# Side-chain choices in a minibinder against a DUF2203 protein

The target was a DUF2203 domain-containing protein, possibly represented here by just one domain. Its binding site was mostly helical, with some loop residues, and mixed hydrophobic side chains with many charged ones.

Target sequence: MKLFSAEKANALIPVLEPLLDELWGKRRDLAIRLLETDPALRAGRSDATRDRRRSRAFTELKAEIVRLINRIEAHGCVVKDLDLGLLDFPSMRDGRPVYLCWKAGERELAHWHGTDESFVDRKPL

Starting 77-residue minibinder: SEEDKLTPEEEAELLRLTWKEIQRVIKGERELKDQGRSGREAEENEEHFDEFLELLNEYKANGRNKRDFRKIKRFVQ

Co-folded model of the target and the binder:
């Protein structure tokens, strides 16, 4: 497991922000595609077969999102919340494992929390 | 008719609710994979999302009206 200092995590944030922006764009595009896709009214054919085809199309679109999440996490952080853009970076504090915590929109990473805690419990560095 | 159609605010909310369900199914899938679990729990996760899709399809088929929007909203909440 890669461990981050605050400096290394902060240096990575400008690399990660465009990926988060892309992720939000893809989730929006997927939601729009789902809302705009015509229902199976033209078919009149097997509903089970059509349902499976729709599920496969969604699975492919979902895979785009999952691949992007994996690209973000390949840098060593964890995507904790897709809506808020919460990222946790594994670190050490006083010899104990912790997470460095950043939320999209914050100018810099400046908080941490224990591994058994979450965003709402985070403390300033 | 304007009365039965969603307002721009309601359309934005529907988009957010749709996104929430997409995130829910993705998160559920990732958690089950991390736990090494599959089978029935994975099927239940997919079935919940399929039920959401059925509600969306009804909404679209019925003219994208407020009544079907409210059904979707209640399902997601």
């Amino acid at each position: 497991m890669k461990l981050f200092s605050a400096e290394k995590a902060n240096a990575l944030i400008p690399v990660l922000e465009p990926l988060l922006d892309e992720l939000w764009g893809k989730r929006r595009d997927l939601a729009i595609r789902l809302l705009e896709t015509d229902p199976a009214l033209r078919a009149g054919r097997s509903d089970a077969t059509r349902d499976r085809r729709r599920s496969r199309a969604f699975t492919e679109l979902k895979a785009e999102i999952v691949r992007l999440i994996n690209r973000i996490e390949a840098h060593g952080c964890v995507v904790k919340d897709l809506d808020l853009g919460l990222l946790d970076f594994p670190s050490m504090r006083d010899g104990r494992p912790v997470y460095l915590c950043w939320k999209a929109g914050e100018r810099e990473l400046a908080h941490w929390h224990g591994t058994d805690e979450s965003f709402v419990d985070r403390k300033p560095l | 008719s304007e009365e039965d159609k969603l307002t721009p605010e309601e359309e934005a909310e529907l988009l957010r609710l749709t996104w929430k369900e997409i995130q829910r199914v993705i998160k559920g899938e990732r958690e089950l994979k991390d736990q090494g679990r599959s089978g029935r729990e994975a099927e239940e996760n997919e079935e919940h999302f399929d039920e959401f899709l059925e509600l969306l399809n009804e909404y679209k088929a019925n003219g994208r009206n407020k009544r079907d929007f409210r059904k979707i909203k209640r399902f997601v909440q």

All structures and binding effects here were predicted rather than measured, so they may be mistaken.

In the starting model, binder helix 1 lay against target residues including Ala31, Leu34, Leu35, Lys62 and Leu82. Helix 2 and the following loop added contacts around target Leu34, Leu35, Pro39 and Phe58. Each candidate carried one binder mutation and was ranked against the baseline, meaning the best design up to that point.

## p.Arg64Lys

Predicted affinity stayed about level with p.Arg64Lys, which was not kept. In the binder loop, Arg64 had hydrogen-bonded to the backbone of target Leu35, whereas lysine found no stable partner. That bond probably contributed little.

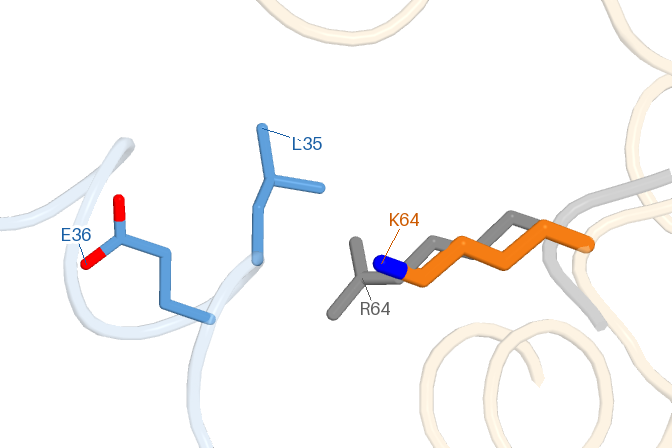
Binder p.Arg64Lys near target Leu35 and Glu36, with the old side chain gray, the new one orange and target residues blue. The close-ups each come from a single predicted structure, whose polar contacts are dashed; only those that persist from model to model count as bonds in the text.

## p.Ile26Leu

The helix 1 mutation p.Ile26Leu was expected neither to help nor to hurt, so the baseline stood. Leucine preserved the packing against target Lys62 and Ile65 and also reached Leu82, while binder Arg30 picked up target Ile69. Either isomer seemed to fill this space adequately.

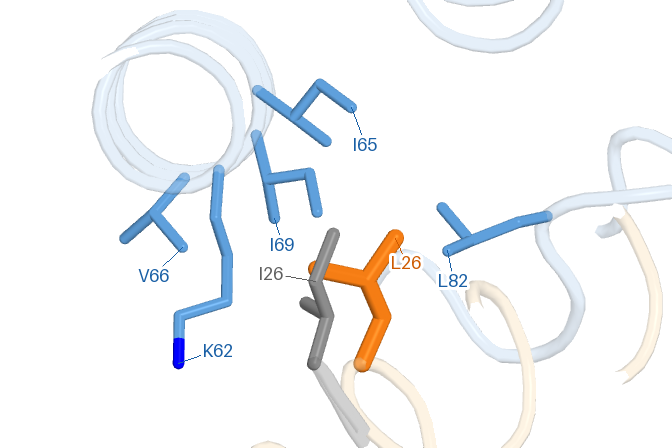
Binder p.Ile26Leu among target Lys62, Ile65, Val66, Ile69 and Leu82.

## p.Leu14Trp

With p.Leu14Trp, predicted affinity fell, and leucine was retained. On helix 1, Leu14 had rested against target Leu35, but the tryptophan could not be placed reliably. Its large ring may have suited this spot poorly, although the uncertain geometry left the cause open.

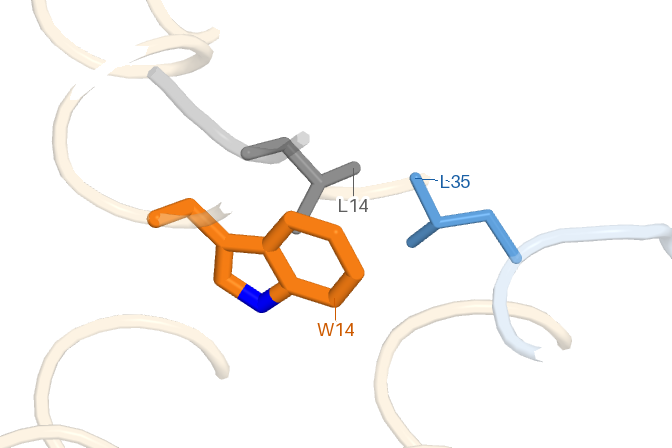
Binder p.Leu14Trp beside target Leu35.

## p.Val25Tyr

Predicted affinity rose with p.Val25Tyr, and this candidate became the baseline. The helix 1 valine had touched target Phe58; tyrosine instead hydrogen-bonded to target Arg54 and lay against Lys62. Its longer reach and hydroxyl plausibly suited these long, basic side chains. Binder Arg30 also gained packing with target Ile69 and a hydrogen bond to Asn70, which may have contributed.

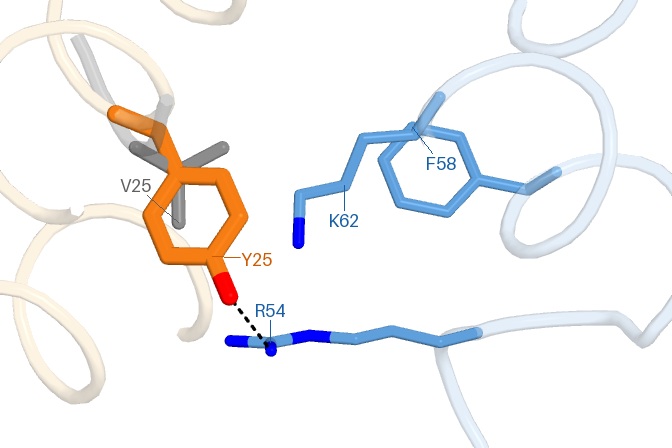
Binder p.Val25Tyr with target Arg54, Phe58 and Lys62.

## p.Glu43Asp

On helix 2, p.Glu43Asp made little difference to predicted binding and was set aside. The shorter acid lost glutamate's salt bridge to target Arg50 and made no lasting contact of its own, while binder Thr18 gained target Leu35. The bridge appeared dispensable.

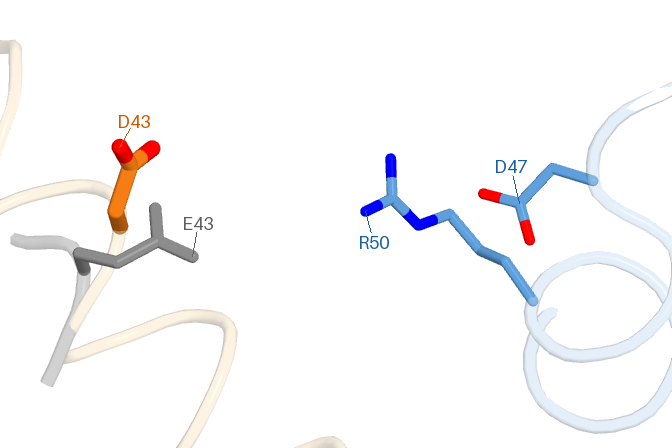
Binder p.Glu43Asp near target Asp47 and Arg50.

## p.Asp50Leu

The mutation p.Asp50Leu was predicted to impair binding and was dropped. From helix 2, aspartate had formed salt bridges with target Arg50 and Arg54. Leucine held no consistent contact, and binder Arg30 lost its packing with target Ile69. The likely cost was the removal of a negative charge facing an arginine-rich surface.

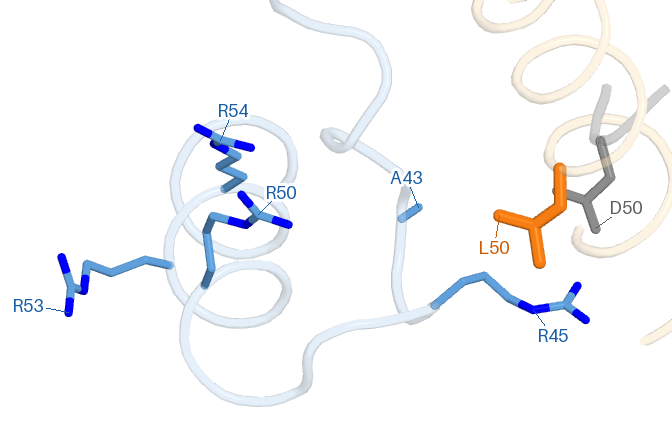
Binder p.Asp50Leu with target residues including Arg50, Arg53 and Arg54.

## p.Glu46Gln

Predicted affinity hardly moved with p.Glu46Gln, leaving the baseline in place. The helix 2 glutamate had leaned on target Arg50 and paired with the charges of Arg50 and Arg54; neutral glutamine lay against target Arg53 instead. Binder Gln23 gained a hydrogen bond to target Arg27, and binder Trp19 lost target Leu82. Either this charge mattered less than that of binder Asp50, or the rearrangement compensated.

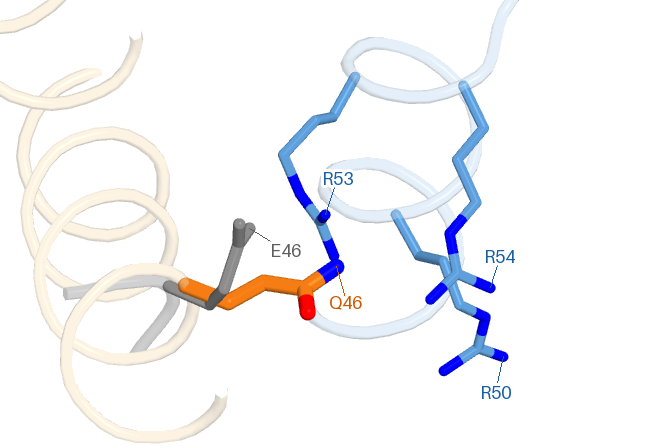
Binder p.Glu46Gln beside target Arg50, Arg53 and Arg54.

## p.Trp19Leu

With p.Trp19Leu, predicted affinity increased greatly, and the mutation was carried forward. The helix 1 tryptophan had spanned target Arg27, Ile65, Leu82 and Asp83, whereas leucine touched Arg27 and Ala31. Binder Leu15 also lost target Ala31 and Ile32, and binder Thr18 lost target Leu34.

These sparser contacts did not explain the gain. One possibility was that a smaller hydrophobic side chain let the helix settle more comfortably than the rigid indole ring had.

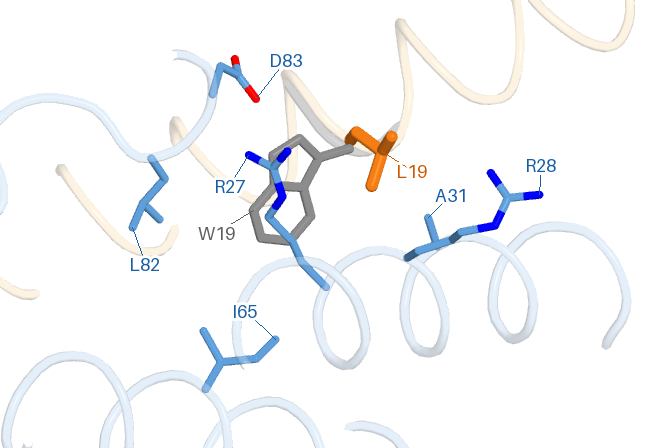
Binder p.Trp19Leu among target Arg27, Arg28, Ala31, Ile65, Leu82 and Asp83.

## p.Leu14Ile

The candidate with p.Leu14Ile roughly matched the baseline in predicted affinity and was not adopted. Isoleucine maintained the helix 1 contact with target Leu35, suggesting that a similarly sized aliphatic residue sufficed. Binder Thr18, Glu54 and Ala61 gained contacts with target Leu34, Arg53 and Pro39, respectively, without evident benefit.

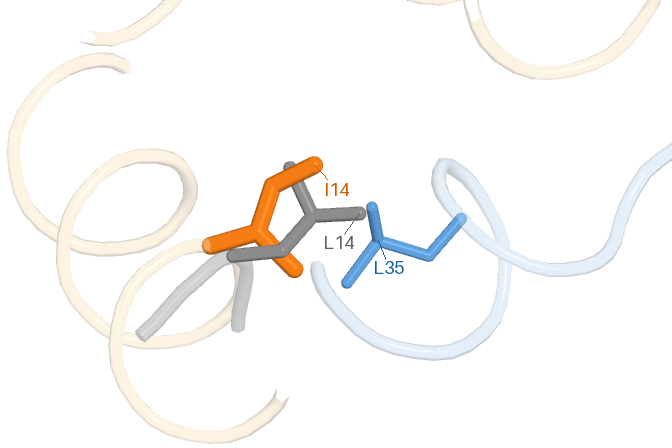
Binder p.Leu14Ile next to target Leu35.

## p.Glu46Asp

No clear change in binding was predicted for p.Glu46Asp, so glutamate stayed. Aspartate retained the salt bridge and backbone hydrogen bond with target Arg54 but gave up target Arg50. Together with the glutamine result, this suggested a fairly permissive position on helix 2.

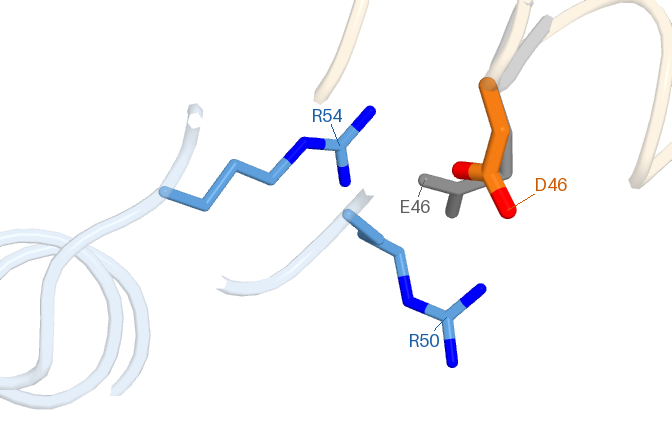
Binder p.Glu46Asp with target Arg50 and Arg54.

## p.Leu15Tyr

On helix 1, p.Leu15Tyr left predicted affinity essentially unchanged and was not kept. Leucine had contacted only target Leu35, while tyrosine extended to Arg28 and Ala31 as well. There was apparently room for a ring, but no reward for the wider coverage.

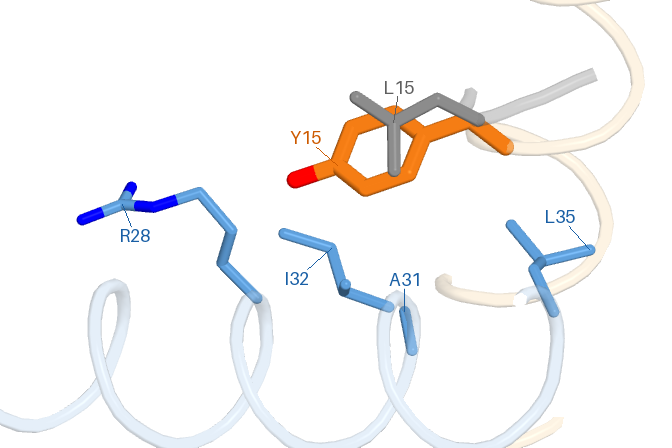
Binder p.Leu15Tyr near target Arg28, Ala31, Ile32 and Leu35.

## p.Thr18Phe

Predicted affinity decreased sharply with p.Thr18Phe, and threonine remained. From helix 1, it had sat against target Ala31 and Leu35. Phenylalanine added target Leu34, but binder Ile22 and Leu53 both lost that same residue, so the ring probably crowded out its neighbours. New salt bridges from binder Glu43 to target Arg50 and binder Glu54 to target Arg53 did not offset the loss.

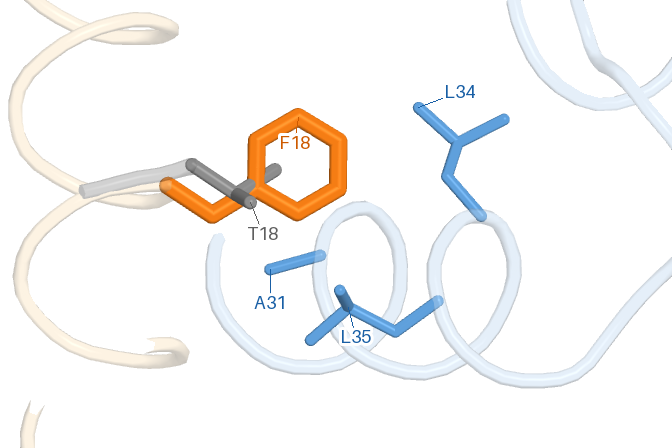
Binder p.Thr18Phe beside target Ala31, Leu34 and Leu35.

## p.Gln23Asp

The mutation p.Gln23Asp was expected to help and joined the baseline. The helix 1 glutamine had nestled against target Leu82 and Asp83, hydrogen-bonding to their backbone. Aspartate gave up those bonds, stayed against Leu82, and gained packing and a salt bridge with target Arg27. Charge pairing likely made the trade worthwhile, though binder Thr18 also recovered target Leu34.

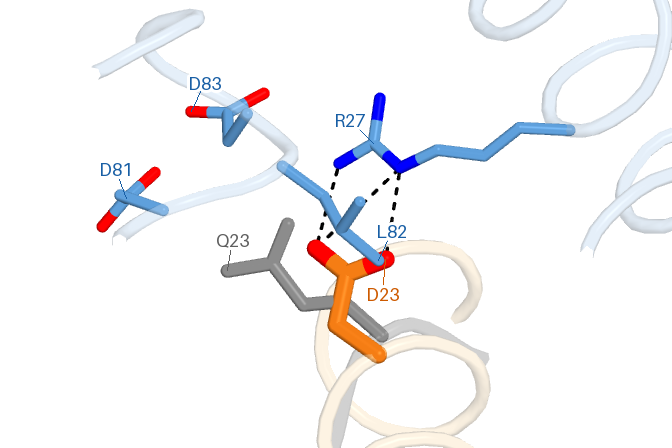
Binder p.Gln23Asp with target Arg27, Asp81, Leu82 and Asp83.

## p.Leu53Tyr

Predicted binding was much the same with p.Leu53Tyr, so the baseline held. On helix 2, leucine had touched target Leu34 and Arg53; tyrosine kept only Leu34. Binder Tyr25 and Glu46 also lost their hydrogen bonds with target Arg54, a reason not to credit the earlier Tyr25 gain to its hydrogen bond alone.

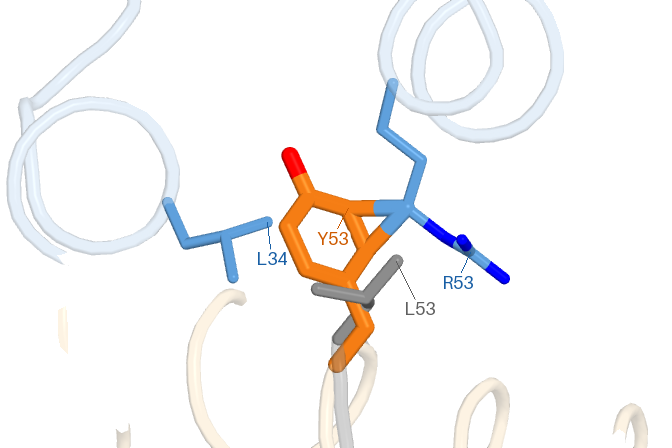
Binder p.Leu53Tyr near target Leu34 and Arg53.

## p.Asn57Ile

The candidate carrying p.Asn57Ile showed no real shift in predicted affinity and was passed over. The helix 2 asparagine had only grazed target Pro39, Thr49 and Arg53, and isoleucine merely brushed target Pro39 and Arg52. The position seemed too peripheral for added hydrophobicity to matter.

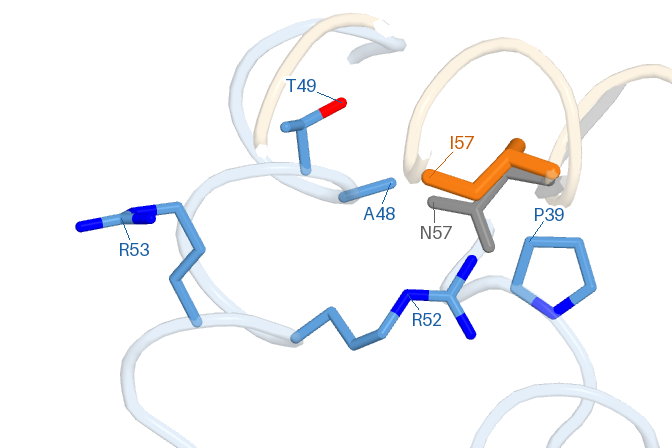
Binder p.Asn57Ile with target Pro39, Ala48, Thr49, Arg52 and Arg53.

## p.Thr18Val

Predicted affinity held steady with p.Thr18Val, which was not carried forward. Valine reproduced threonine's contacts with target Ala31, Leu34 and Leu35, although binder Leu56 lost target Leu35. Because valine has nearly threonine's shape, compact size appeared to matter more here than the hydroxyl.

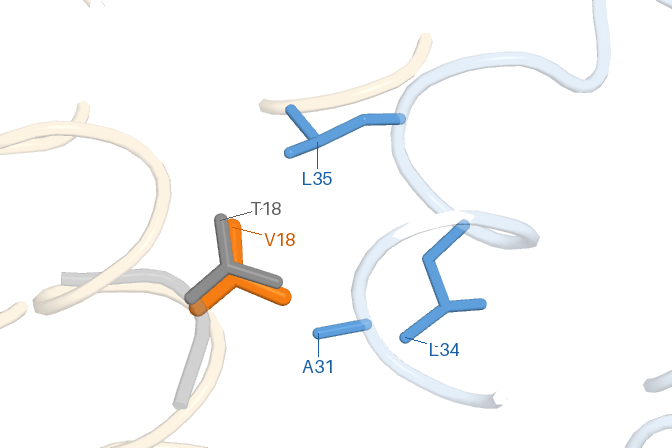
Binder p.Thr18Val among target Ala31, Leu34 and Leu35.

## The resulting design

The highest-ranked design carried p.Trp19Leu + p.Gln23Asp + p.Val25Tyr, and its predicted affinity was far above that of the start. Its interface was modelled with confidence.

Final sequence: SEEDKLTPEEEAELLRLTLKEIDRYIKGERELKDQGRSGREAEENEEHFDEFLELLNEYKANGRNKRDFRKIKRFVQ

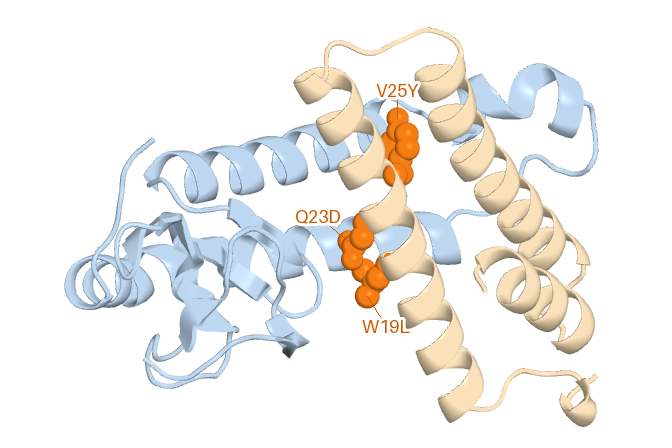
The whole final complex, with the target pale blue, the binder pale orange and side chains that differ from the start as orange spheres.

## What this target wanted from a binder

The predictions favored compact, largely aliphatic packing around target Ala31, Leu34 and Leu35, supplied by binder positions 14, 15, 18, 19, 22, 53 and 56. Leucine or isoleucine suited position 14, threonine or valine suited 18, and leucine suited 19. Aromatic rings depended on location: tyrosine was tolerated at 15 and 53 and preferred over valine at 25, beside target Arg54 and Lys62.

They also favored well-placed acids, with binder Asp23 facing target Arg27 and binder Asp50 facing target Arg53 and Arg54. Binder Glu29, Arg30, Phe49 and Lys60 contacted the target in both the starting and final models, but their importance went untested. Binder positions 26, 43, 46, 57 and 64 accepted the mutations tried.

The choices to avoid in the binder, by these predictions, were tryptophan at 14 or 19, phenylalanine at 18, and leucine in place of the acid at 50. Matching size and charge to the local surface appeared to be a better guide than simply adding contacts.